# Side-chain edits in a minibinder against a Bacteroidales core-binding domain protein

The target is a core-binding (CB) domain-containing protein from Bacteroidales.

Target sequence: MRSTFSVIFYLKKDKVKKDGTSPIMGRITVDGTQVQFSCKVSIEPNLWGIKGGRAVGKSVTAREINRMLDKLRAAITRHYQEIMERDSFVTAEKVRNAFLGLEYRRQTLIKAYDLFLEDYAKKVDCGMKAKNTLYKYNAVYDHLKDFLQSHYHVSDIALKEILPTLITDFEAYLRADCRLSPNTV

Starting binder sequence: MNEEEMDAETVEMALLLVEFFAPVVEEMIEYVDDEDEKEELEEQLKKLKKLAKKLREAYEKAKQ

Folding the sequences together gives this model.
């Protein structure tokens, strides 16, 4: 009996944002197991083909979304194949966890912070978070970039680096920078 | 800005960075399938939570 595997995409219909778009979700099915995950992108429902599980039309937006969905499917399929080769059984949860875990290990600090800021701004727009706190996170972002250039001579750093030390070093940097510069930190 | 105001702002910025990063580590723990790496991340998360507590206490003190 053969293992079954599929990845489909669909809109989260009961969650339409203020801008009129709906989040695109993915569903991984492996034999008798099934899990969902967020594709972390939204599209206008009018541009979504329910039967095909893809964006429809010739717009730049539709083409970019479909290209991203194709990349997601390919990456998830690769994880499925790798688990099939190494383990005695495979589940949708194993595939999702491997996919999300590997994507996370590839993440860098500034890239992850950018995604956080995008999500935070959306929560401010819907009244879940305070605008003043978002401004403070933006100030931290600017100082964090300056810190990475000054201390590590890089524009970004892998998340796998040890981070309690990083945070302590960042605090020390801010204290030194604030003393030498009268600008608000 | 005087040194007391800079201390509070600096501590707040460090606290905000920890509050950003702790959930990121929690997510990594959930999805990492290697037990040794998971244990390392759990230890790092414990250190982050301890640091957040210290920073929060320092922030409240500096705010006085």
């Amino acid at each position: 009996m053969r293992s079954t595997f599929s990845v489909i995409f669909y809109l989260k219909k009961d969650k339409v944002k203020k801008d009129g778009t709906s989040p695109i979700m993915g569903r991984i099915t492996v034999d008798g197991t099934q899990v969902q995950f967020s594709c972390k992108v939204s599209i206008e429902p009018n541009l979504w083909g329910i039967k095909g599980g893809r964006a429809v039309g010739k717009s730049v937006t539709a083409r970019e979304i479909n290209r991203m969905l194709d990349k997601l499917r390919a990456a998830i399929t690769r994880h499925y194949q790798e688990i099939m080769e190494r383990d005695s059984f495979v589940t949708a949860e194993k595939v999702r966890n491997a996919f999300l875990g590997l994507e996370y290990r590839r993440q860098t600090l500034i890239k992850a912070y950018d995604l956080f800021l995008e999500d935070y701004a959306k929560k401010v727009d819907c009244g879940m978070k305070a605008k003043n706190t978002l401004y403070k996170y933006n100030a931290v972002y600017d100082h964090l970039k300056d810190f990475l250039q000054s201390h590590y001579h890089v524009s970004d750093i892998a998340l796998k680096e040890i981070l309690p030390t990083l945070i302590t070093d960042f605090e020390a940097y801010l204290r030194a920078d604030c003393r030498l510069s009268p600008n608000t930190v | 800005m005087n040194e007391e105001e800079m201390d509070a702002e600096t501590v707040e910025m460090a606290l905000l960075l920890v509050e950003f990063f702790a959930p990121v580590v929690e997510e990594m723990i959930e999805y990492v399938d290697d037990e040794d790496e998971k244990e390392e991340l759990e230890e790092q998360l414990k250190k982050l939570k301890k640091l957040a507590k210290k920073l929060r206490e320092a922030y409240e003190k500096a705010k006085q």

All structures and effects described here are computed, from an assessment of the interface in predicted complexes, and none is measured.

## 1. Mutant D7E, M13L, Y31V

The binder bearing D7E, M13L and Y31V is predicted to engage the target about as tightly as the starting design does. All three edits lie in the binder's first helix. E7 keeps the negative charge and the salt bridge to target R175. L13 retains methionine's contacts with target V140 and L174 but loses H143, and the short V31 gives up tyrosine's contact with target L100. New packing by binder L17, F21 and Q44 may offset these losses. The starting sequence remains the working design.

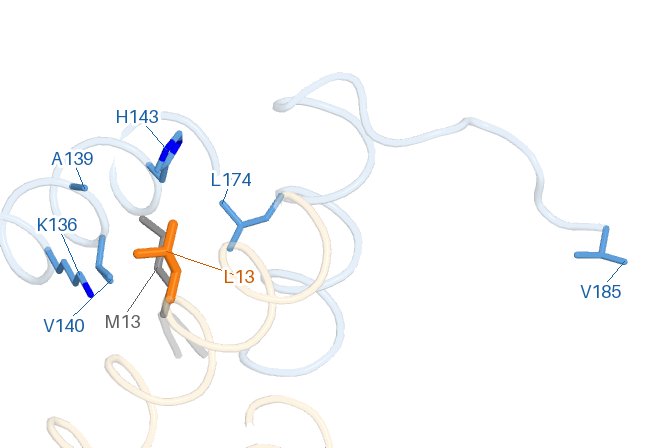
M13L near target V140, H143 and L174, with the old side chain in gray, the new one in orange and target residues in blue. Throughout, dashed lines are the polar contacts of just the one model drawn; the text goes by what most predictions agree on, which may be fewer bonds.

## 2. Mutant T10I, Q44N

The predicted effect of T10I with Q44N on binding is favorable. In the first helix, I10 keeps threonine's contacts with target L174 and R175 and also reaches C178, plausibly because a larger, wholly nonpolar side chain fits this patch better. In the second helix, N44 rests against target P164, which Q44 only grazes. Either edit could account for the gain, and both pass into the working design.

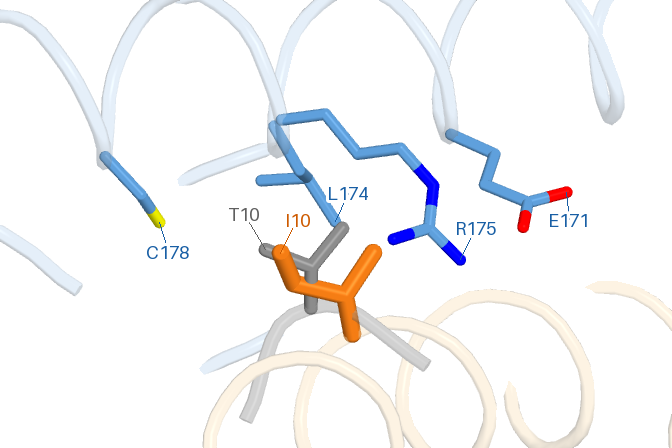
T10I beside target E171, L174, R175 and C178.

## 3. Mutant E27D

If E27D is introduced, binding is expected to stay about the same. Neither side chain makes a lasting contact with the target from this first-helix position, so shortening it while keeping its charge probably changes little. The edit is not retained.

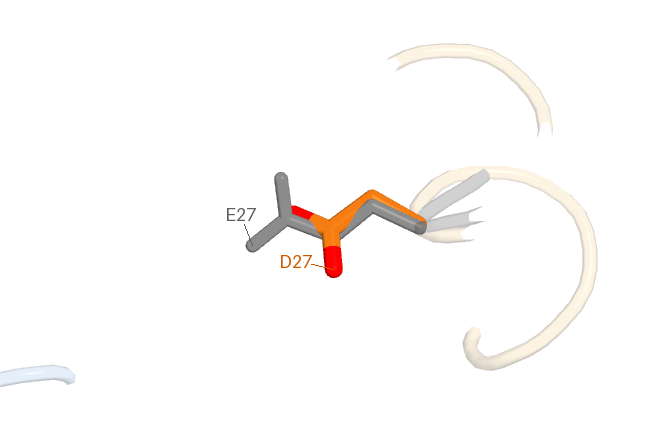
E27D, with the old binder laid onto the new pose and no target residue close enough to be drawn.

## 4. Mutant L17D, V32K

Versus the working design, the mutant with L17D and V32K is predicted to bind far worse. Binder L17, midway along the first helix, sits among target V140, L144, I167 and F170, whereas the binder's loop residue V32 has no regular partner. The mutant cannot be placed reliably on the target, so its contacts are unknown. The cost of burying a carboxylate among nonpolar residues is the likeliest cause, although V32K may contribute.

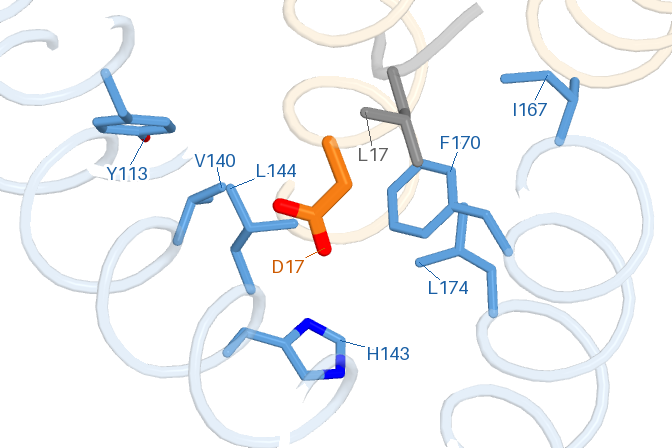
L17D among target V140, L144, I167 and F170.

## 5. Mutant L17Q, E30V

With L17Q and E30V, predicted binding goes down sharply. Q17 still touches target V140 and F170 but loses L144 and I167. The binder also shifts, and its F21 replaces its F20 against target L109. Binder position 30 has no consistent contact before or after, which points to L17Q and suggests that even an uncharged polar group is a poor substitute for leucine here.

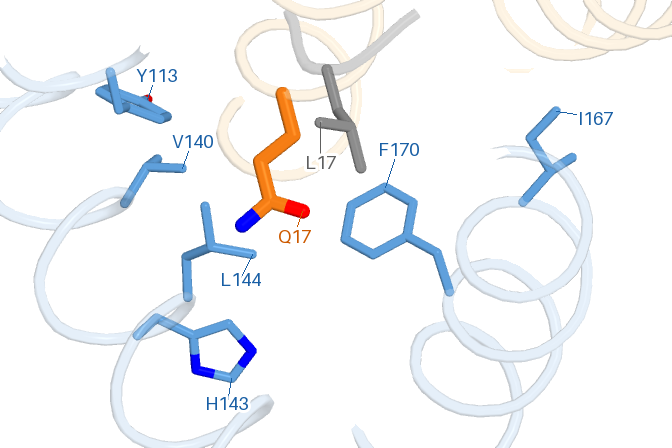
L17Q with target Y113, V140, L144, I167 and F170.

## 6. Mutant N44R

The binder bearing N44R is predicted to engage the target more tightly than the working design does. N44 simply lies against target P164. R44 keeps that contact, adds packing with target L163, and forms hydrogen bonds to the backbone of target K160 and I162. Loops often leave backbone carbonyls free, and arginine's length and hydrogen-bond donors appear well suited to reaching them. The gain belongs to this single edit, which joins the working design.

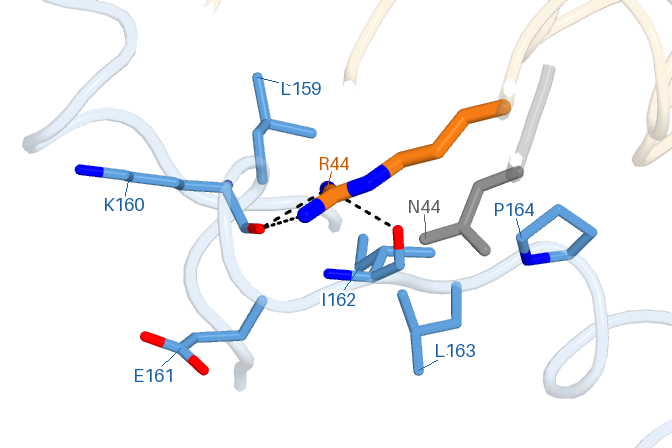
N44R beside the target segment from L159 to P164.

## 7. Mutant L16W, V18N, R44L

The computed effect of L16W, V18N and R44L on binding is strongly unfavorable. Binder L16 contacts target K136, Y137 and V140, while the bulkier W16 keeps only Y137. N18 still meets target I167, but now sets a polar amide against a hydrocarbon side chain. L44 retains target P164 while losing L163 and arginine's hydrogen bonds, and binder K47 and L48 come away from P164. Each edit offers a plausible cause, and their shares cannot be separated.

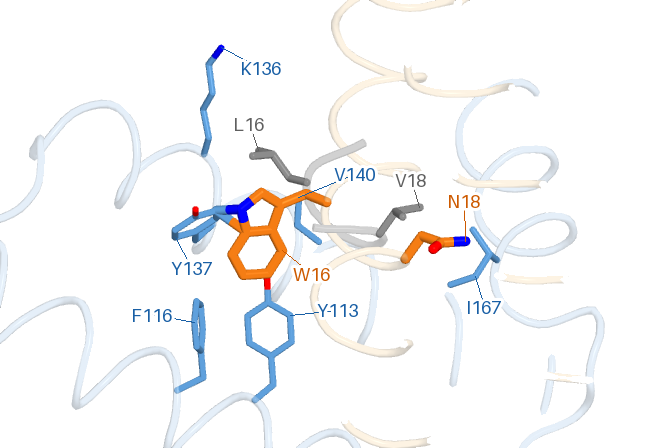
L16W and V18N near target K136, Y137, V140 and I167.

## 8. Mutant E12F, E27L, E37K

If E12F, E27L and E37K are introduced, binding is expected to weaken greatly. In the working design, E12 forms a salt bridge with target K136, the second-helix residue E37 pairs with target R105 and K160, and E27 only brushes target L102. The mutant yields no trustworthy complex. Removing acidic partners from these basic residues, while bringing a lysine toward them, may spoil the match of charges between the proteins.

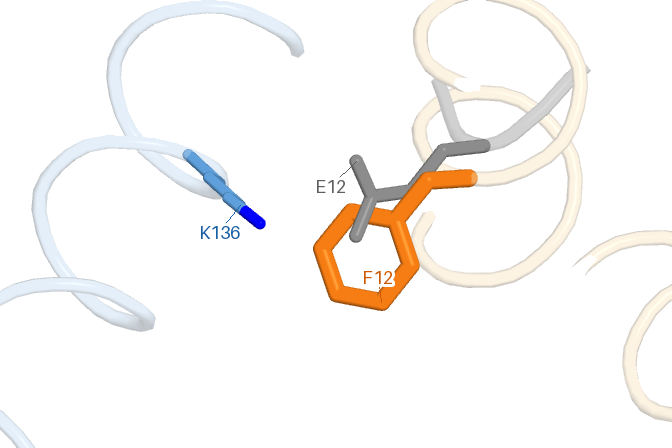
E12F beside target K136.

## 9. Mutant L16F, L17K

Versus the working design, the mutant with L16F and L17K binds far worse in the prediction. Before the edits, L16 lies against target K136, Y137 and V140, and L17 against target L144, I167 and F170. Afterward the binder's placement is too uncertain to assign contacts. Phenylalanine preserves nonpolar character, so suspicion falls mainly on lysine, whose positive charge seems no more welcome at position 17 than the negative charge of aspartate.

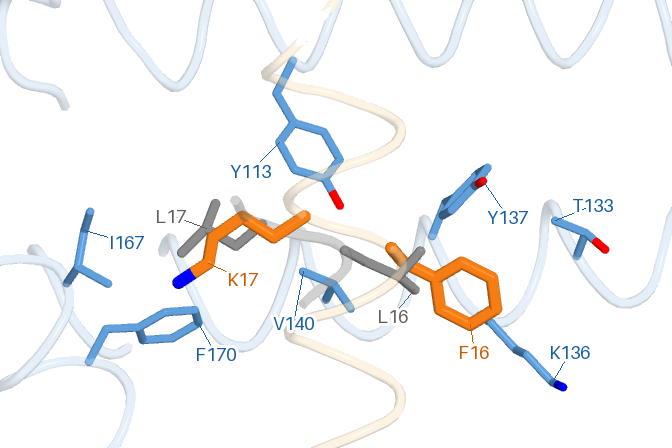
L17K and L16F with target K136, Y137, V140, I167 and F170.

## 10. Mutant I10F, L17N

With I10F and L17N, modelled binding falls steeply. The edits replace the isoleucine that contacts target L174, R175 and C178 and the leucine that contacts target L144, I167 and F170, and no dependable arrangement of the complex emerges. F10 may be too bulky, but the simplest reading is that asparagine, like the other polar replacements of binder L17, cannot reproduce its hydrophobic packing.

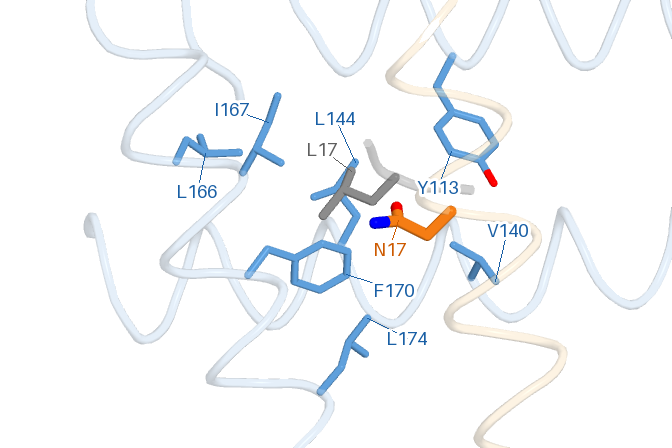
L17N among target V140, L144, I167 and F170.

## 11. Mutant V11A, E37R

The binder bearing V11A and E37R is predicted to engage the target about as tightly as the working design does. V11 only skims target E171 and R175, so alanine has little to lose. R37 exchanges the salt bridges with target R105 and K160 for a hydrogen bond to the K160 backbone, while binder R44 loses its own bond there. Binder F21 gains target L109 and L166, as binder I10 and A14 lose target C178 and E171, respectively. The E37 salt bridges thus appear replaceable, which cautions against blaming mutant 8 on their loss alone. Neither edit is kept.

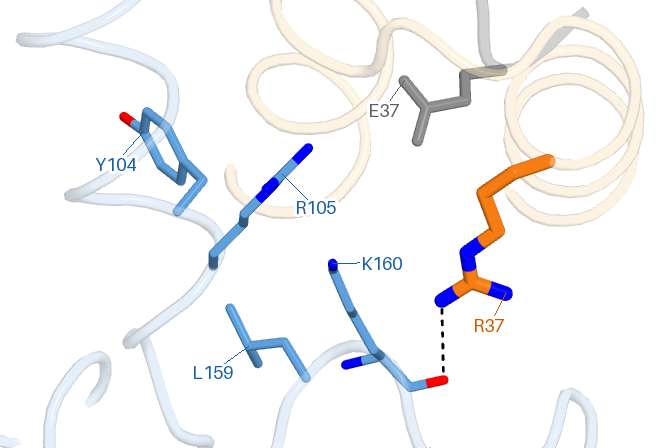
E37R near target Y104, R105, L159 and K160.

## 12. Mutant L16F, F20W

The predicted effect of L16F with F20W on binding is roughly neutral. F16 keeps leucine's partners, target K136, Y137 and V140. A helical turn further on, W20 keeps phenylalanine's partners, target L109, A112, Y113 and F116, while binder V24 loses target L159. The larger side chains seem to fit without adding anything, and the working design is unchanged. That L16F is tolerated here strengthens the case against L17K in mutant 9.

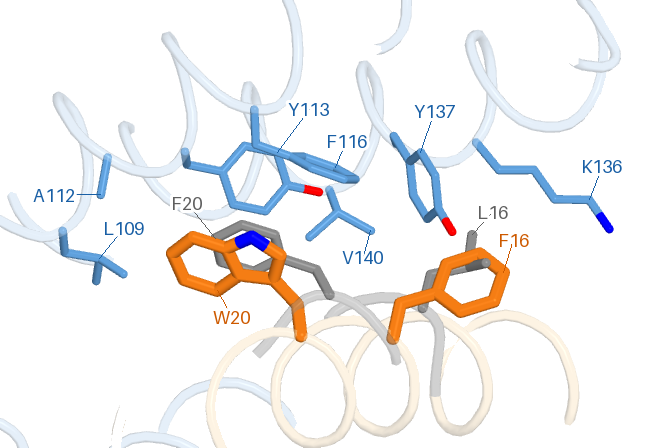
F20W and L16F with target L109, Y113, F116, Y137 and V140.

## 13. Mutant Y31N, D33I

If Y31N and D33I are introduced, binding is expected to remain much as it is. Near the end of the first helix, N31 trades tyrosine's contacts with target L100 and L102 for packing and a hydrogen bond with target H79. In the adjoining loop, where D33 has no stable partner in the working design, I33 meets target L72, F99 and L100. Gains and losses may cancel, and the edits are not carried forward.

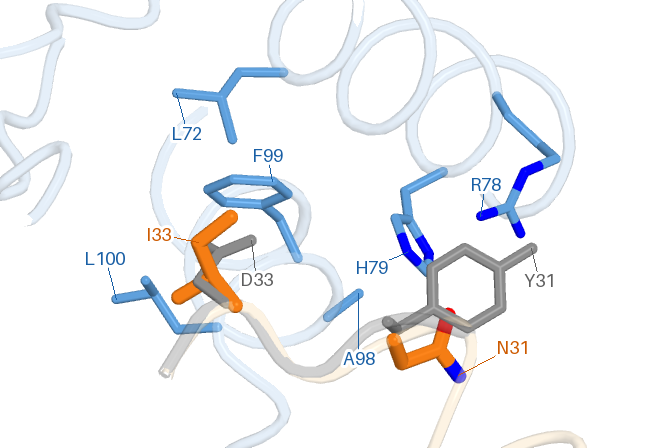
Y31N and D33I near target L72, H79, F99 and L100, with the old binder laid onto the new pose.

## 14. Mutant M13I, L16K, F20T

Versus the working design, the mutant with M13I, L16K and F20T is predicted to bind far worse. The original residues form a nonpolar stripe along the first helix, with M13 on target V140, H143 and L174, L16 on target K136, Y137 and V140, and F20 on the patch around target Y113. The mutant has no reliably modelled position. K16 would bring like charge toward target K136, and T20 would put a hydroxyl on a hydrophobic surface, but neither effect is isolated.

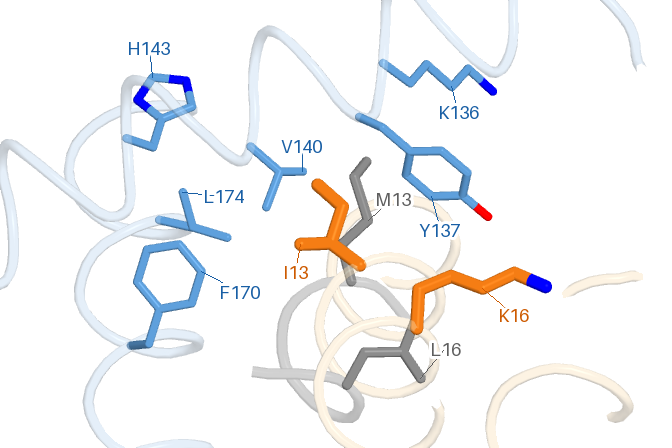
M13I and L16K with target K136, Y137, V140, H143 and L174.

## 15. Mutant D7F, L48P

With D7F and L48P, predicted binding drops by a large margin. F7 loses the salt bridge to target R175 and hardly reaches that residue. P48 still contacts target P164, as leucine does, but nearby binder R44 loses its hydrogen bonds to target K160 and I162 and its packing with L163. Proline lacks the backbone NH that a helix uses, so it may distort the second helix and displace R44. The missing salt bridge may add to the cost.

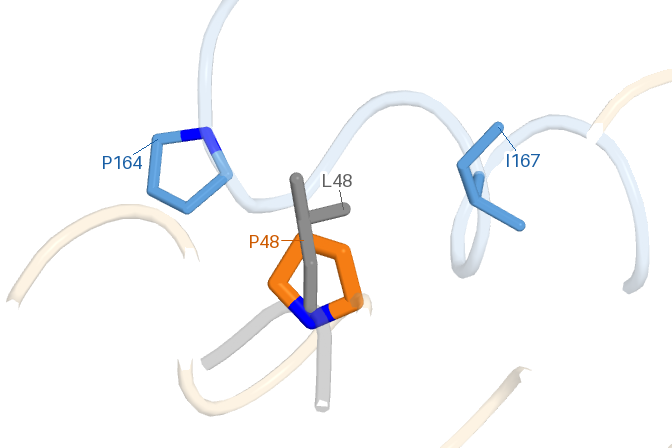
L48P beside target P164 and I167.

## 16. Mutant M6R, D7E, F20V

The binder bearing M6R, D7E and F20V is predicted to engage the target more tightly than the working design does. R6 replaces methionine's contact with target C178 by a hydrogen bond to the backbone of target R175, while E7 preserves the salt bridge to that arginine. V20 gives up target L109 and A112, keeps Y113 and F116, and gains Y137. Binder L17 now also contacts target Y113 and V140, and binder E19 forms a hydrogen bond to target Y137. The smaller valine may let the helix settle closer, although no edit can be credited alone. All three are retained.

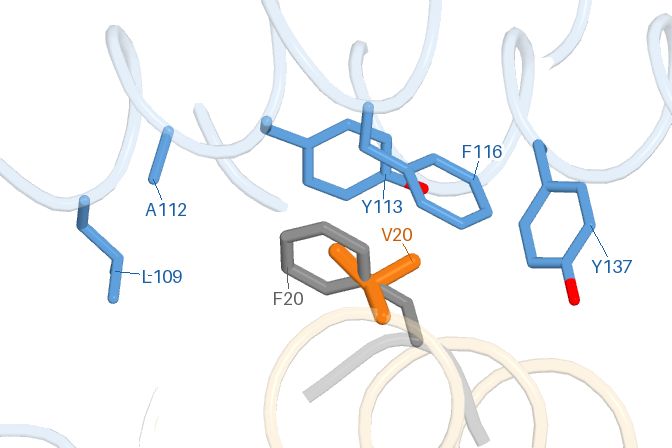
F20V among target L109, A112, Y113, F116 and Y137.

## The final design and what the target favors

Mutant 16 is the best design overall. It differs from the start by M6R, D7E, T10I, F20V and Q44R, and is predicted to bind far better, with a confidently modelled interface.

Final binder sequence: MNEEEREAEIVEMALLLVEVFAPVVEEMIEYVDDEDEKEELEERLKKLKKLAKKLREAYEKAKQ

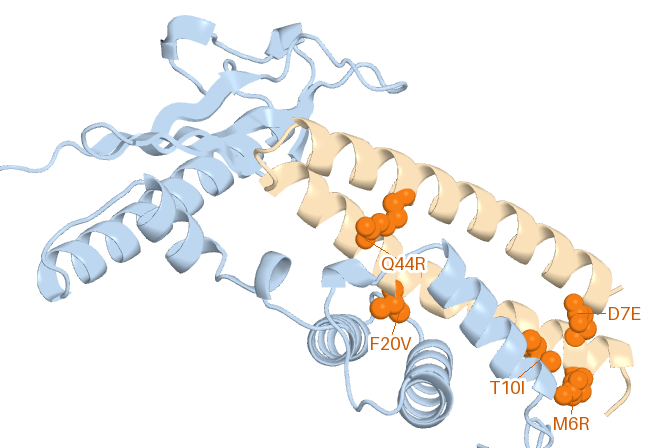
The whole final complex, with the target in pale blue, the binder in pale orange and the side chains that differ from the start as orange spheres.

The predictions favor a continuous nonpolar face on the binder's first helix, formed by I10, M13, L16, L17, V18, V20 and F21 and extended by V24, V25 and M28. The evidence is strongest for leucine at position 17, which faces target Y113, V140, L144, I167 and F170. Every mutant with a polar or charged residue there is predicted to bind far worse, though each carries another edit. Size appears more negotiable nearby: in the combinations tried, position 13 accepts methionine or leucine, position 16 leucine or phenylalanine, and position 20 valine, phenylalanine or tryptophan.

Around this face, the predictions favor arginine at binder position 44, bonded to the backbone of target K160 and I162, the only gain traced to a single edit. They are also consistent with arginine at position 6, and with acidic residues at positions 7 and 12 opposite target R175 and K136. Binder positions 11, 27, 31, 33 and 37 each tolerate at least one replacement. The computed results argue against polar groups within the hydrophobic face, against removing several acidic residues at once, and probably against proline in the second helix.